# Nanobody design against a bacterial toxin, change by change

The target was a bacterial toxin.

Target sequence: MASYKLSSAAESDLKRIWFRGLDEFGETQADAYYYRFIERFEQLAEQPYIAPAVDDIRQGYRRAVCGVDNIYYRIHGDSIKIMRVLGRQDAQLNL

Starting nanobody (residues numbered sequentially, not by an antibody scheme): EVQLVESGGGVVQPGGSLRLSCVASRITISTSIMAWYRQTPGNQRDWLATILLDDITAYADSVKGRFTVSRDNAKNTVYLQMNSLRPEDTALYYCRDGRYDYWGQGTLVTVSS

This is the structural model for those sequences.
Amino acid sequence: MASYKLSSAAESDLKRIWFRGLDEFGETQADAYYYRFIERFEQLAEQPYIAPAVDDIRQGYRRAVCGVDNIYYRIHGDSIKIMRVLGRQDAQLNL
Amino acid sequence: EVQLVESGGGVVQPGGSLRLSCVASRITISTSIMAWYRQTPGNQRDWLATILLDDITAYADSVKGRFTVSRDNAKNTVYLQMNSLRPEDTALYYCRDGRYDYWGQGTLVTVSS
Repeated sequence: MASYKLSSAAESDLKRIWFRGLDEFGETQADAYYYRFIERFEQLAEQPYIAPAVDDIRQGYRRAVCGVDNIYYRIHGDSIKIMRVLGRQDAQLNL
Repeated sequence: EVQLVESGGGVVQPGGSLRLSCVASRITISTSIMAWYRQTPGNQRDWLATILLDDITAYADSVKGRFTVSRDNAKNTVYLQMNSLRPEDTALYYCRDGRYDYWGQGTLVTVSS
């Protein structure tokens, strides 16, 4: 079965996103959004090439959308590694 | 039927420590966001700590540095280690499952001199 792994930077990104959701909308909405990421990661692991490559941003990366955020990942054999999860503004600052 | 059962509450002096446990049945905690809340009479439940699927943890400011959430997936159990307890930590403590929104019945913690 296809799998994914998170970089330490992606873990920090998810924590930031979850905490912002908690603060703005409450835990139910923050949890729901977090589970959307998990589901999206699983989909990308099953179909790693479905999202476009963004080598002009960072070599070897692909970019997928989840909600208002972008998932940046690399393909690593029969799995993927989630490198960052960033909003559009954050991507300009942190890739 | 899904159940969350908290235990480990009791009476402790200020500055003391307790470890709460939340044993889950009929759900798998390794695929669930799990959280701890507390409630005093007449007030809403206050969020304290959450543990996400990859053991990423978050804490309310009021407990950061004193409380630690963790889990043991083999025992299907979530823990809350509470250190440096204060009288204002006296409350009924609940664990919560974030996938299906199940709650335990709570375990009472009393901090008094």

All structures and binding effects described here were inferred by computation rather than measured.

## 1. R96F

With R96F, in CDR3, the nanobody was predicted to bind about as well as the starting design. Its Arg96 had rested against the target's Glu27 and formed salt bridges with Glu27 and Asp31. Phenylalanine stayed in contact with Glu27 but had no charge to pair with either acid.

Losing those bridges at no apparent cost suggests that they contributed little overall, as often happens when water competes for charged groups. The starting sequence remained the working design.

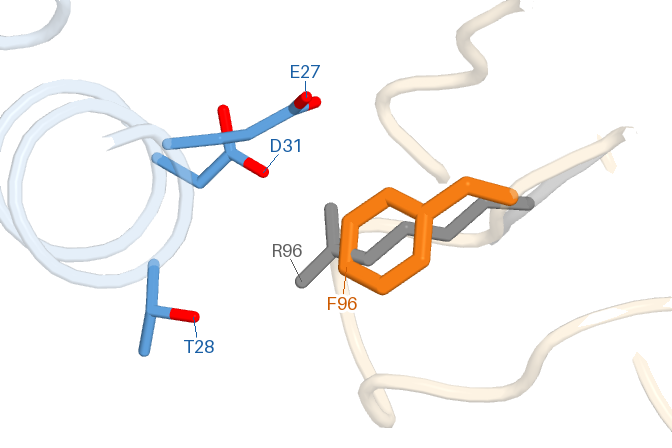
R96F beside target Glu27, Thr28 and Asp31, with the old side chain in gray, the new one in orange and target residues in blue. Here and below, any dashes link polar atoms that lie close in one sampled model; some don't hold up in repeat predictions, and the text doesn't count them.

## 2. I33Y

The CDR1 change I33Y was predicted to bind far worse than the working design. The nanobody's Ile33 had nestled against the target's helical residues Asp31, Tyr34 and Tyr35, while its backbone hydrogen-bonded to Tyr35.

With tyrosine there, the model could not place the nanobody reliably, so there were no new contacts to interpret. A long, rigid ring may simply not fit where a compact aliphatic side chain had been. Ile33 was kept.

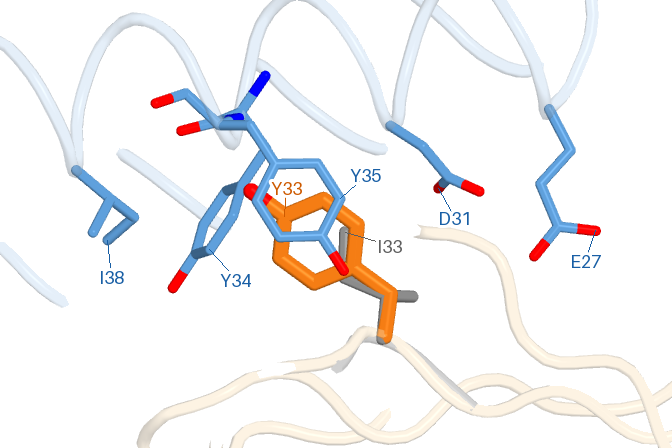
I33Y, with the variant laid onto the earlier design's pose, near target Glu27, Asp31, Tyr34, Tyr35 and Ile38.

## 3. A35L

A35L, also in CDR1, gave a design predicted to bind worse. The nanobody's Ala35 had only grazed the target's Glu27. Leucine reached the target's Trp18, while the salt bridge between nanobody Arg96 and Glu27 disappeared.

A new hydrophobic contact with a tryptophan looks attractive, but the extra bulk may have crowded neighboring side chains. The lost bridge alone is an unlikely explanation, since R96F had given it up without penalty. Alanine stayed.

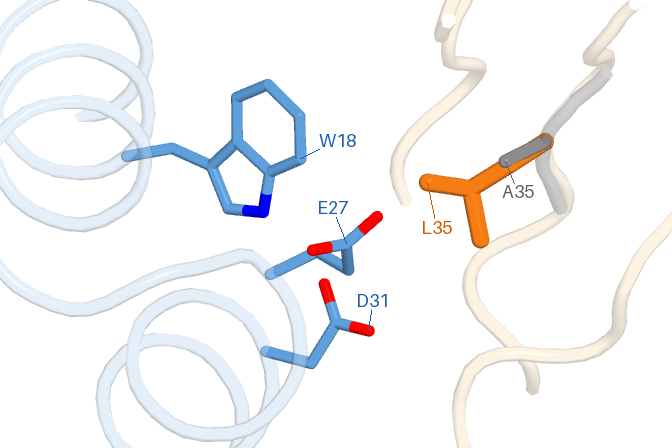
A35L among target Trp18, Glu27 and Asp31.

## 4. T50I

Predicted binding was far worse after T50I, in CDR2. The nanobody's Thr50 had lain against the target's Trp18, which was also contacted by nanobody Trp47, Leu52 and Ala58. The isoleucine variant yielded no trustworthy binding pose.

Isoleucine keeps threonine's branched shape but replaces the hydroxyl with a larger, nonpolar group. Either tight space or a need for that hydroxyl could account for the result. The change was dropped.

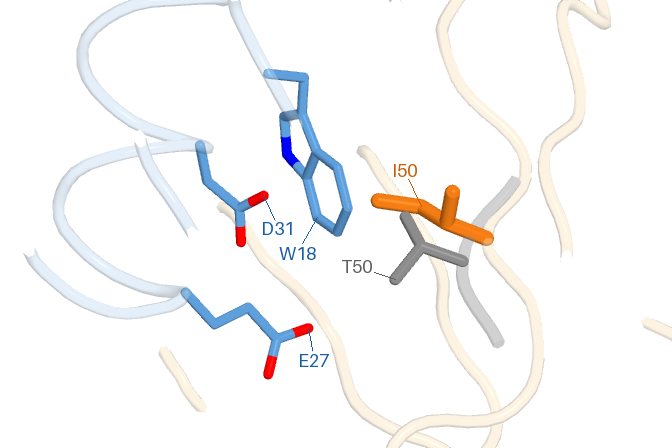
T50I with target Trp18, Glu27 and Asp31.

## 5. L53H

Changing CDR2 by L53H left the nanobody predicted to bind worse. Its Leu53 had filled a hydrophobic patch formed by the target's Tyr34, Tyr35 and Ile38. Histidine still met Tyr34 and Ile38 but no longer reached Tyr35.

A flat, polar ring probably covered this greasy surface less well than a branched hydrocarbon. The working design kept its leucine.

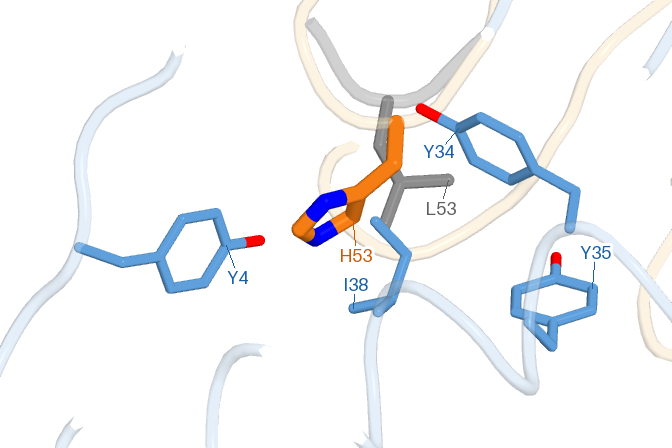
L53H next to target Tyr4, Tyr34, Tyr35 and Ile38.

## 6. I56R

The design carrying I56R, in CDR2, was predicted to bind far worse. The nanobody's Ile56 had leaned on the target's Glu11 and Lys15, charged residues whose hydrocarbon stems can offer a nonpolar surface. Arginine kept the Lys15 contact and hydrogen-bonded to target Ser12, but it left Glu11 rather than forming a salt bridge with it.

The disturbance spread. Nanobody Trp47 lost touch with the target's Trp18 and Phe19, and nanobody Asp54 left target Leu6 and ended up near the like charge of Glu11. The new hydrogen bond was apparently a poor trade for that packing, and a positive charge beside Lys15 may have added to the cost. Ile56 was retained.

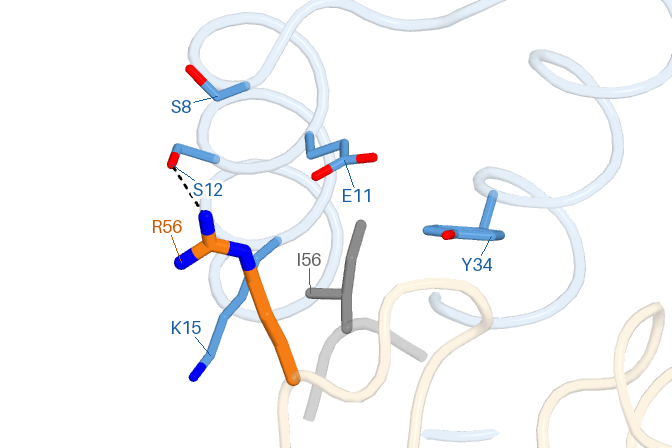
I56R near target Ser8, Glu11, Ser12, Lys15 and Tyr34.

## 7. A58P

A58P, in CDR2, was predicted to bind better. The nanobody's Ala58 had touched only the target's Trp18, whereas proline lay across Lys15, Trp18 and Phe19 on the same helix.

Nearby, nanobody Asp54 gained a hydrogen bond and close contact with Tyr4 on a target strand, and nanobody Ile56 reached target Leu14. The backbone hydrogen bond from nanobody Thr57 to Lys15 was lost. Proline adds a compact nonpolar surface and restricts the backbone, so it may have both filled the site and settled the loop into a better fit. This became the working design.

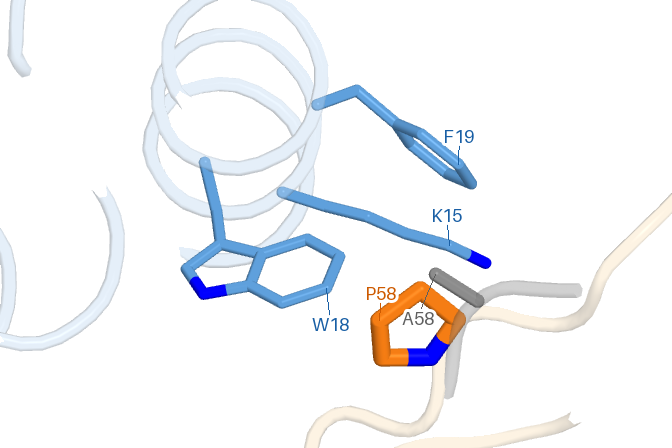
A58P against target Lys15, Trp18 and Phe19.

## 8. L52P

When L52P was added in CDR2, the nanobody was predicted to bind far worse than the working design. Its Leu52 had spanned the target's Trp18 and Tyr34. Proline made no consistent contact with the target, and the nanobody adopted a different pose.

Proline lacks leucine's reach and its backbone NH, so it probably removed an important hydrophobic link and may have distorted the loop. What suited position 58 did not transfer to position 52, and leucine stayed.

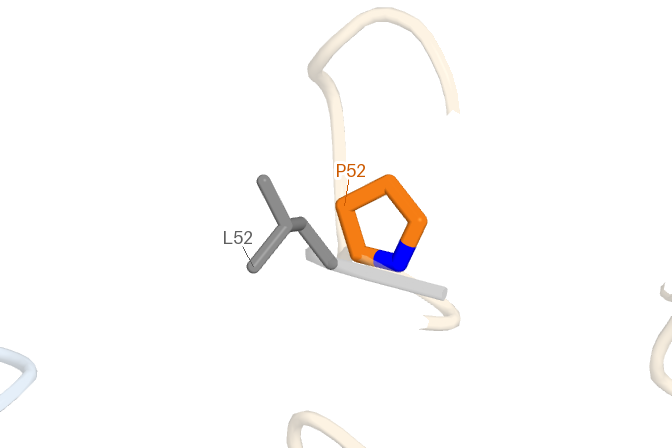
L52P, with the old binder laid onto the new pose and no target residue close enough to be drawn.

## 9. I33L

I33L, in CDR1, produced a design predicted to bind far worse. The nanobody's Ile33 had sat against the target's Asp31, Tyr34 and Tyr35, with a backbone hydrogen bond to Tyr35. With leucine, no dependable pose emerged.

The two residues have the same size and similar hydrophobicity, but isoleucine branches closer to the backbone. Taken with I33Y, this suggests that the position depended on a particular shape, and that bulk was not the whole story. The change was discarded.

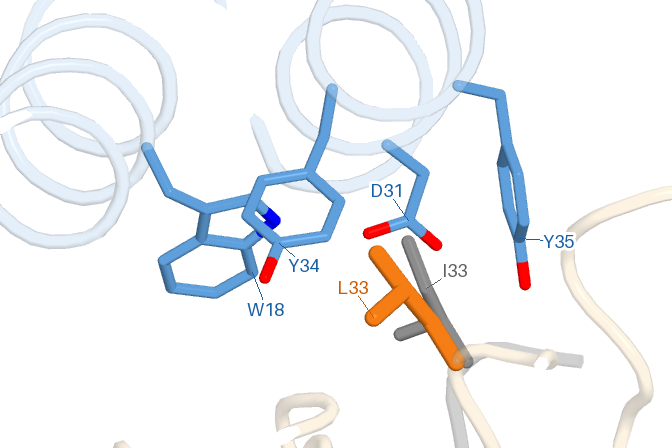
I33L beside target Trp18, Asp31, Tyr34 and Tyr35.

## 10. P58F

Making the CDR2 change P58F led to far worse predicted binding. The nanobody's Pro58 had contacted the target's Lys15, Trp18 and Phe19, and phenylalanine, despite its size, kept only Lys15 and Trp18. The backbone of nanobody Leu53 also lost the hydrogen bond it made to target Tyr34 in the working design, while nanobody Asp54 gained one to that tyrosine.

This exchange points to a shifted loop. With proline ahead of both alanine and phenylalanine, the site seemed to favor a compact, rigid residue over sheer hydrophobic area. Pro58 remained.

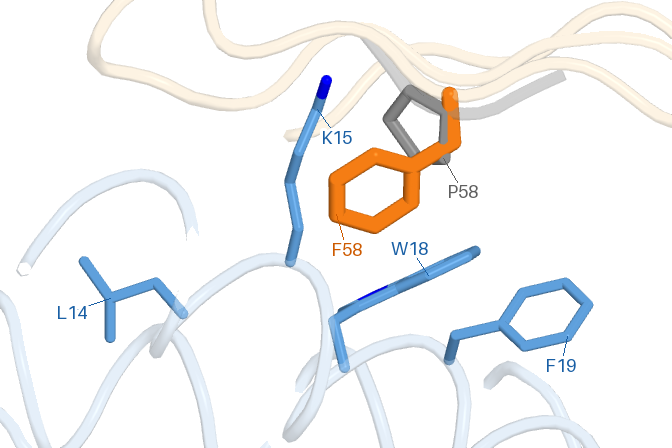
P58F with target Leu14, Lys15, Trp18 and Phe19.

## 11. L53I

With L53I, in CDR2, the nanobody was predicted to bind better. Both leucine and isoleucine contacted the target's Tyr34, Tyr35 and Ile38, and both made the backbone hydrogen bond to Tyr34.

The contacts therefore did not explain the gain. Isoleucine preserved the aliphatic character that histidine had lacked, and its branching may have fitted the patch more closely or steadied the backbone. Ile53 joined Pro58 in the working design.

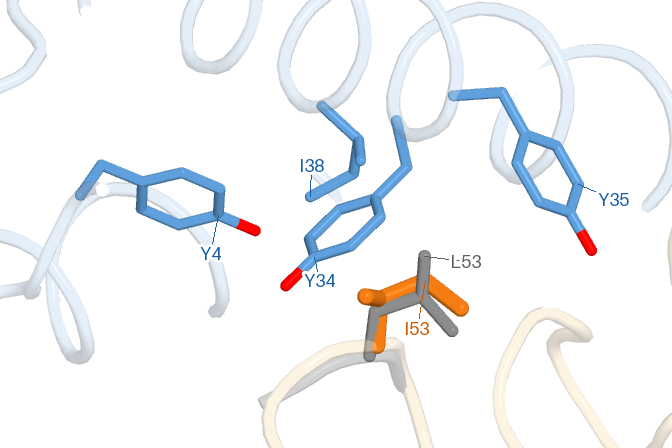
L53I near target Tyr4, Tyr34, Tyr35 and Ile38.

## 12. D54H

D54H, at the next CDR2 position, was predicted to bind better than the working design. The nanobody's Asp54 had hydrogen-bonded to the target's Tyr4 and rested against the strand residues Tyr4 and Leu6. Histidine did the same.

Again, the pattern of contacts offered no explanation. One plausible reading is that a largely neutral ring is easier to bury beside tyrosine and leucine than a carboxylate, while still able to hydrogen-bond. His54 was carried forward with Ile53 and Pro58.

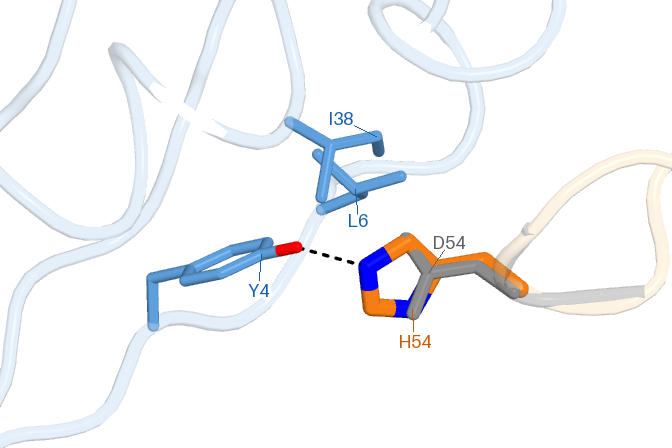
D54H alongside target Tyr4, Leu6 and Ile38.

## 13. T50M

The prediction for T50M, in CDR2, was far worse binding. Methionine touched the target's Trp18 just as threonine had, but its neighbors suffered: nanobody Leu52 lost Trp18, and nanobody Trp47 lost target Leu22.

The longer side chain seems to have wedged the surrounding contacts apart. Both larger, nonpolar replacements at this position had fared badly, which fits a cramped site, although a role for the hydroxyl could not be excluded. Thr50 was kept.

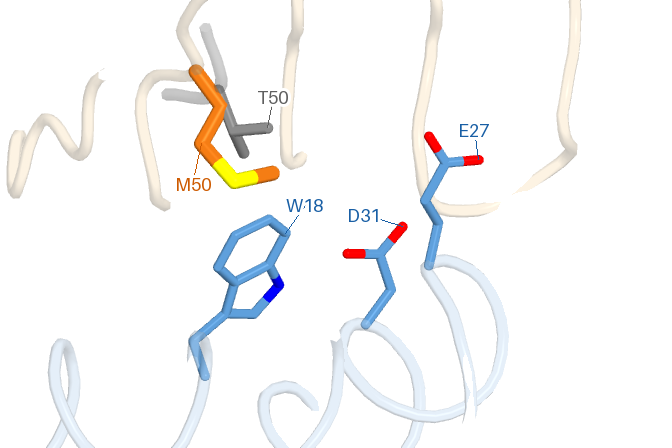
T50M among target Trp18, Glu27 and Asp31.

## 14. R99K

After R99K, in CDR3, predicted binding was essentially unchanged. The nanobody's Arg99 had lain against the target's Tyr35, and lysine did likewise.

Both offer a long hydrocarbon stem and a positive tip suited to an aromatic ring, so arginine's particular end group did not appear necessary. Whether the charge mattered was untested. The working design kept Arg99.

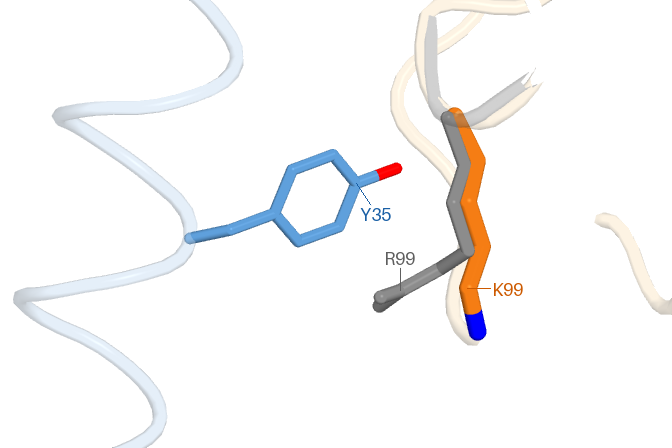
R99K next to target Tyr35.

## 15. R96H

A design with R96H, in CDR3, was predicted to bind about the same. In the working design, nanobody Arg96 contacted the target's Glu27, hydrogen-bonded to Thr28 and formed a salt bridge with Asp31. Histidine merely brushed Glu27.

As with R96F, removing convincing-looking polar interactions made little difference, which suggests that this position added little to predicted affinity. Arginine stayed in place.

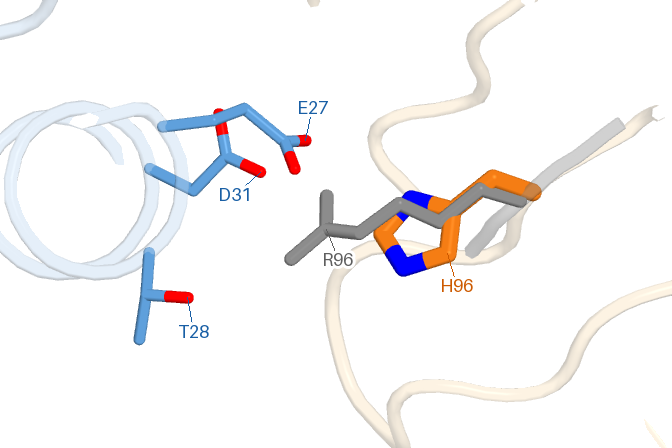
R96H with target Glu27, Thr28 and Asp31.

## 16. T31R

T31R, in CDR1, was predicted to bind neither better nor worse to any clear degree. The nanobody's Thr31 had made only glancing contact with the target's Tyr35, while arginine extended to a salt bridge with target Glu42.

That pairing lay outside the main contact area, where giving up water and side-chain freedom may have canceled the attraction. The change was not adopted.

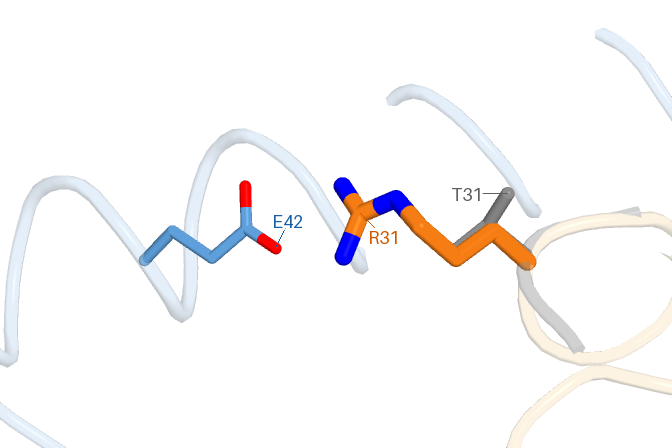
T31R with target Glu42.

## The best design and what the target wants

The best design combined L53I, D54H and A58P, all in CDR2. It was predicted to bind far better than the starting nanobody, and its interface was modelled with confidence.

Final sequence: EVQLVESGGGVVQPGGSLRLSCVASRITISTSIMAWYRQTPGNQRDWLATILIHDITPYADSVKGRFTVSRDNAKNTVYLQMNSLRPEDTALYYCRDGRYDYWGQGTLVTVSS

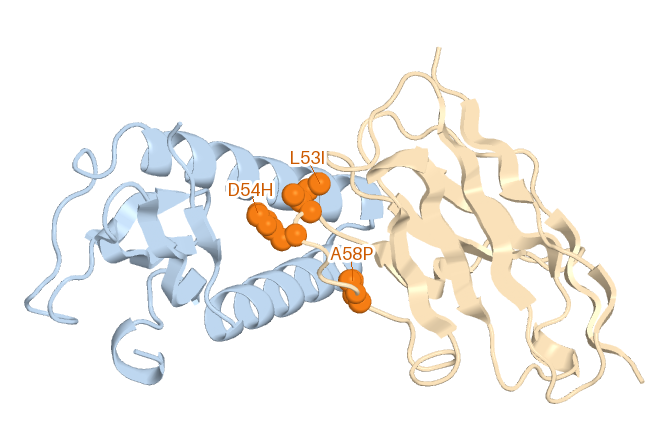
The final complex, with the target in pale blue, the nanobody in pale orange and the side chains that differ from the start as orange spheres.

The predictions favored close-fitting, mostly nonpolar side chains around the target's Trp18, Tyr34 and Tyr35. On the nanobody, that meant isoleucine specifically at position 33, a small threonine at 50 against Trp18, and leucine at 52 spanning Trp18 and Tyr34. Framework residues Trp47, covering target Trp18, Phe19 and Leu22, and Tyr37, hydrogen-bonding to target Glu27, also belonged to the interface but were never varied.

Along the rest of CDR2, the predictions favored isoleucine at 53 for the target's patch around Tyr35 and Ile38, and a hydrogen-bonding histidine at 54 for Tyr4 and Leu6. They preferred a nonpolar isoleucine at 56 against Glu11, Leu14 and Lys15, and a compact proline at 58 against Lys15, Trp18 and Phe19.

Nanobody positions 31, 96 and 99 tolerated the changes tried, and adding or removing salt bridges at 31 and 96 had little predicted effect. The changes to avoid, by these predictions, were extra bulk at 35 or 50, a different shape at 33, proline at 52, a polar ring at 53, a long positive side chain at 56 and a large aromatic at 58.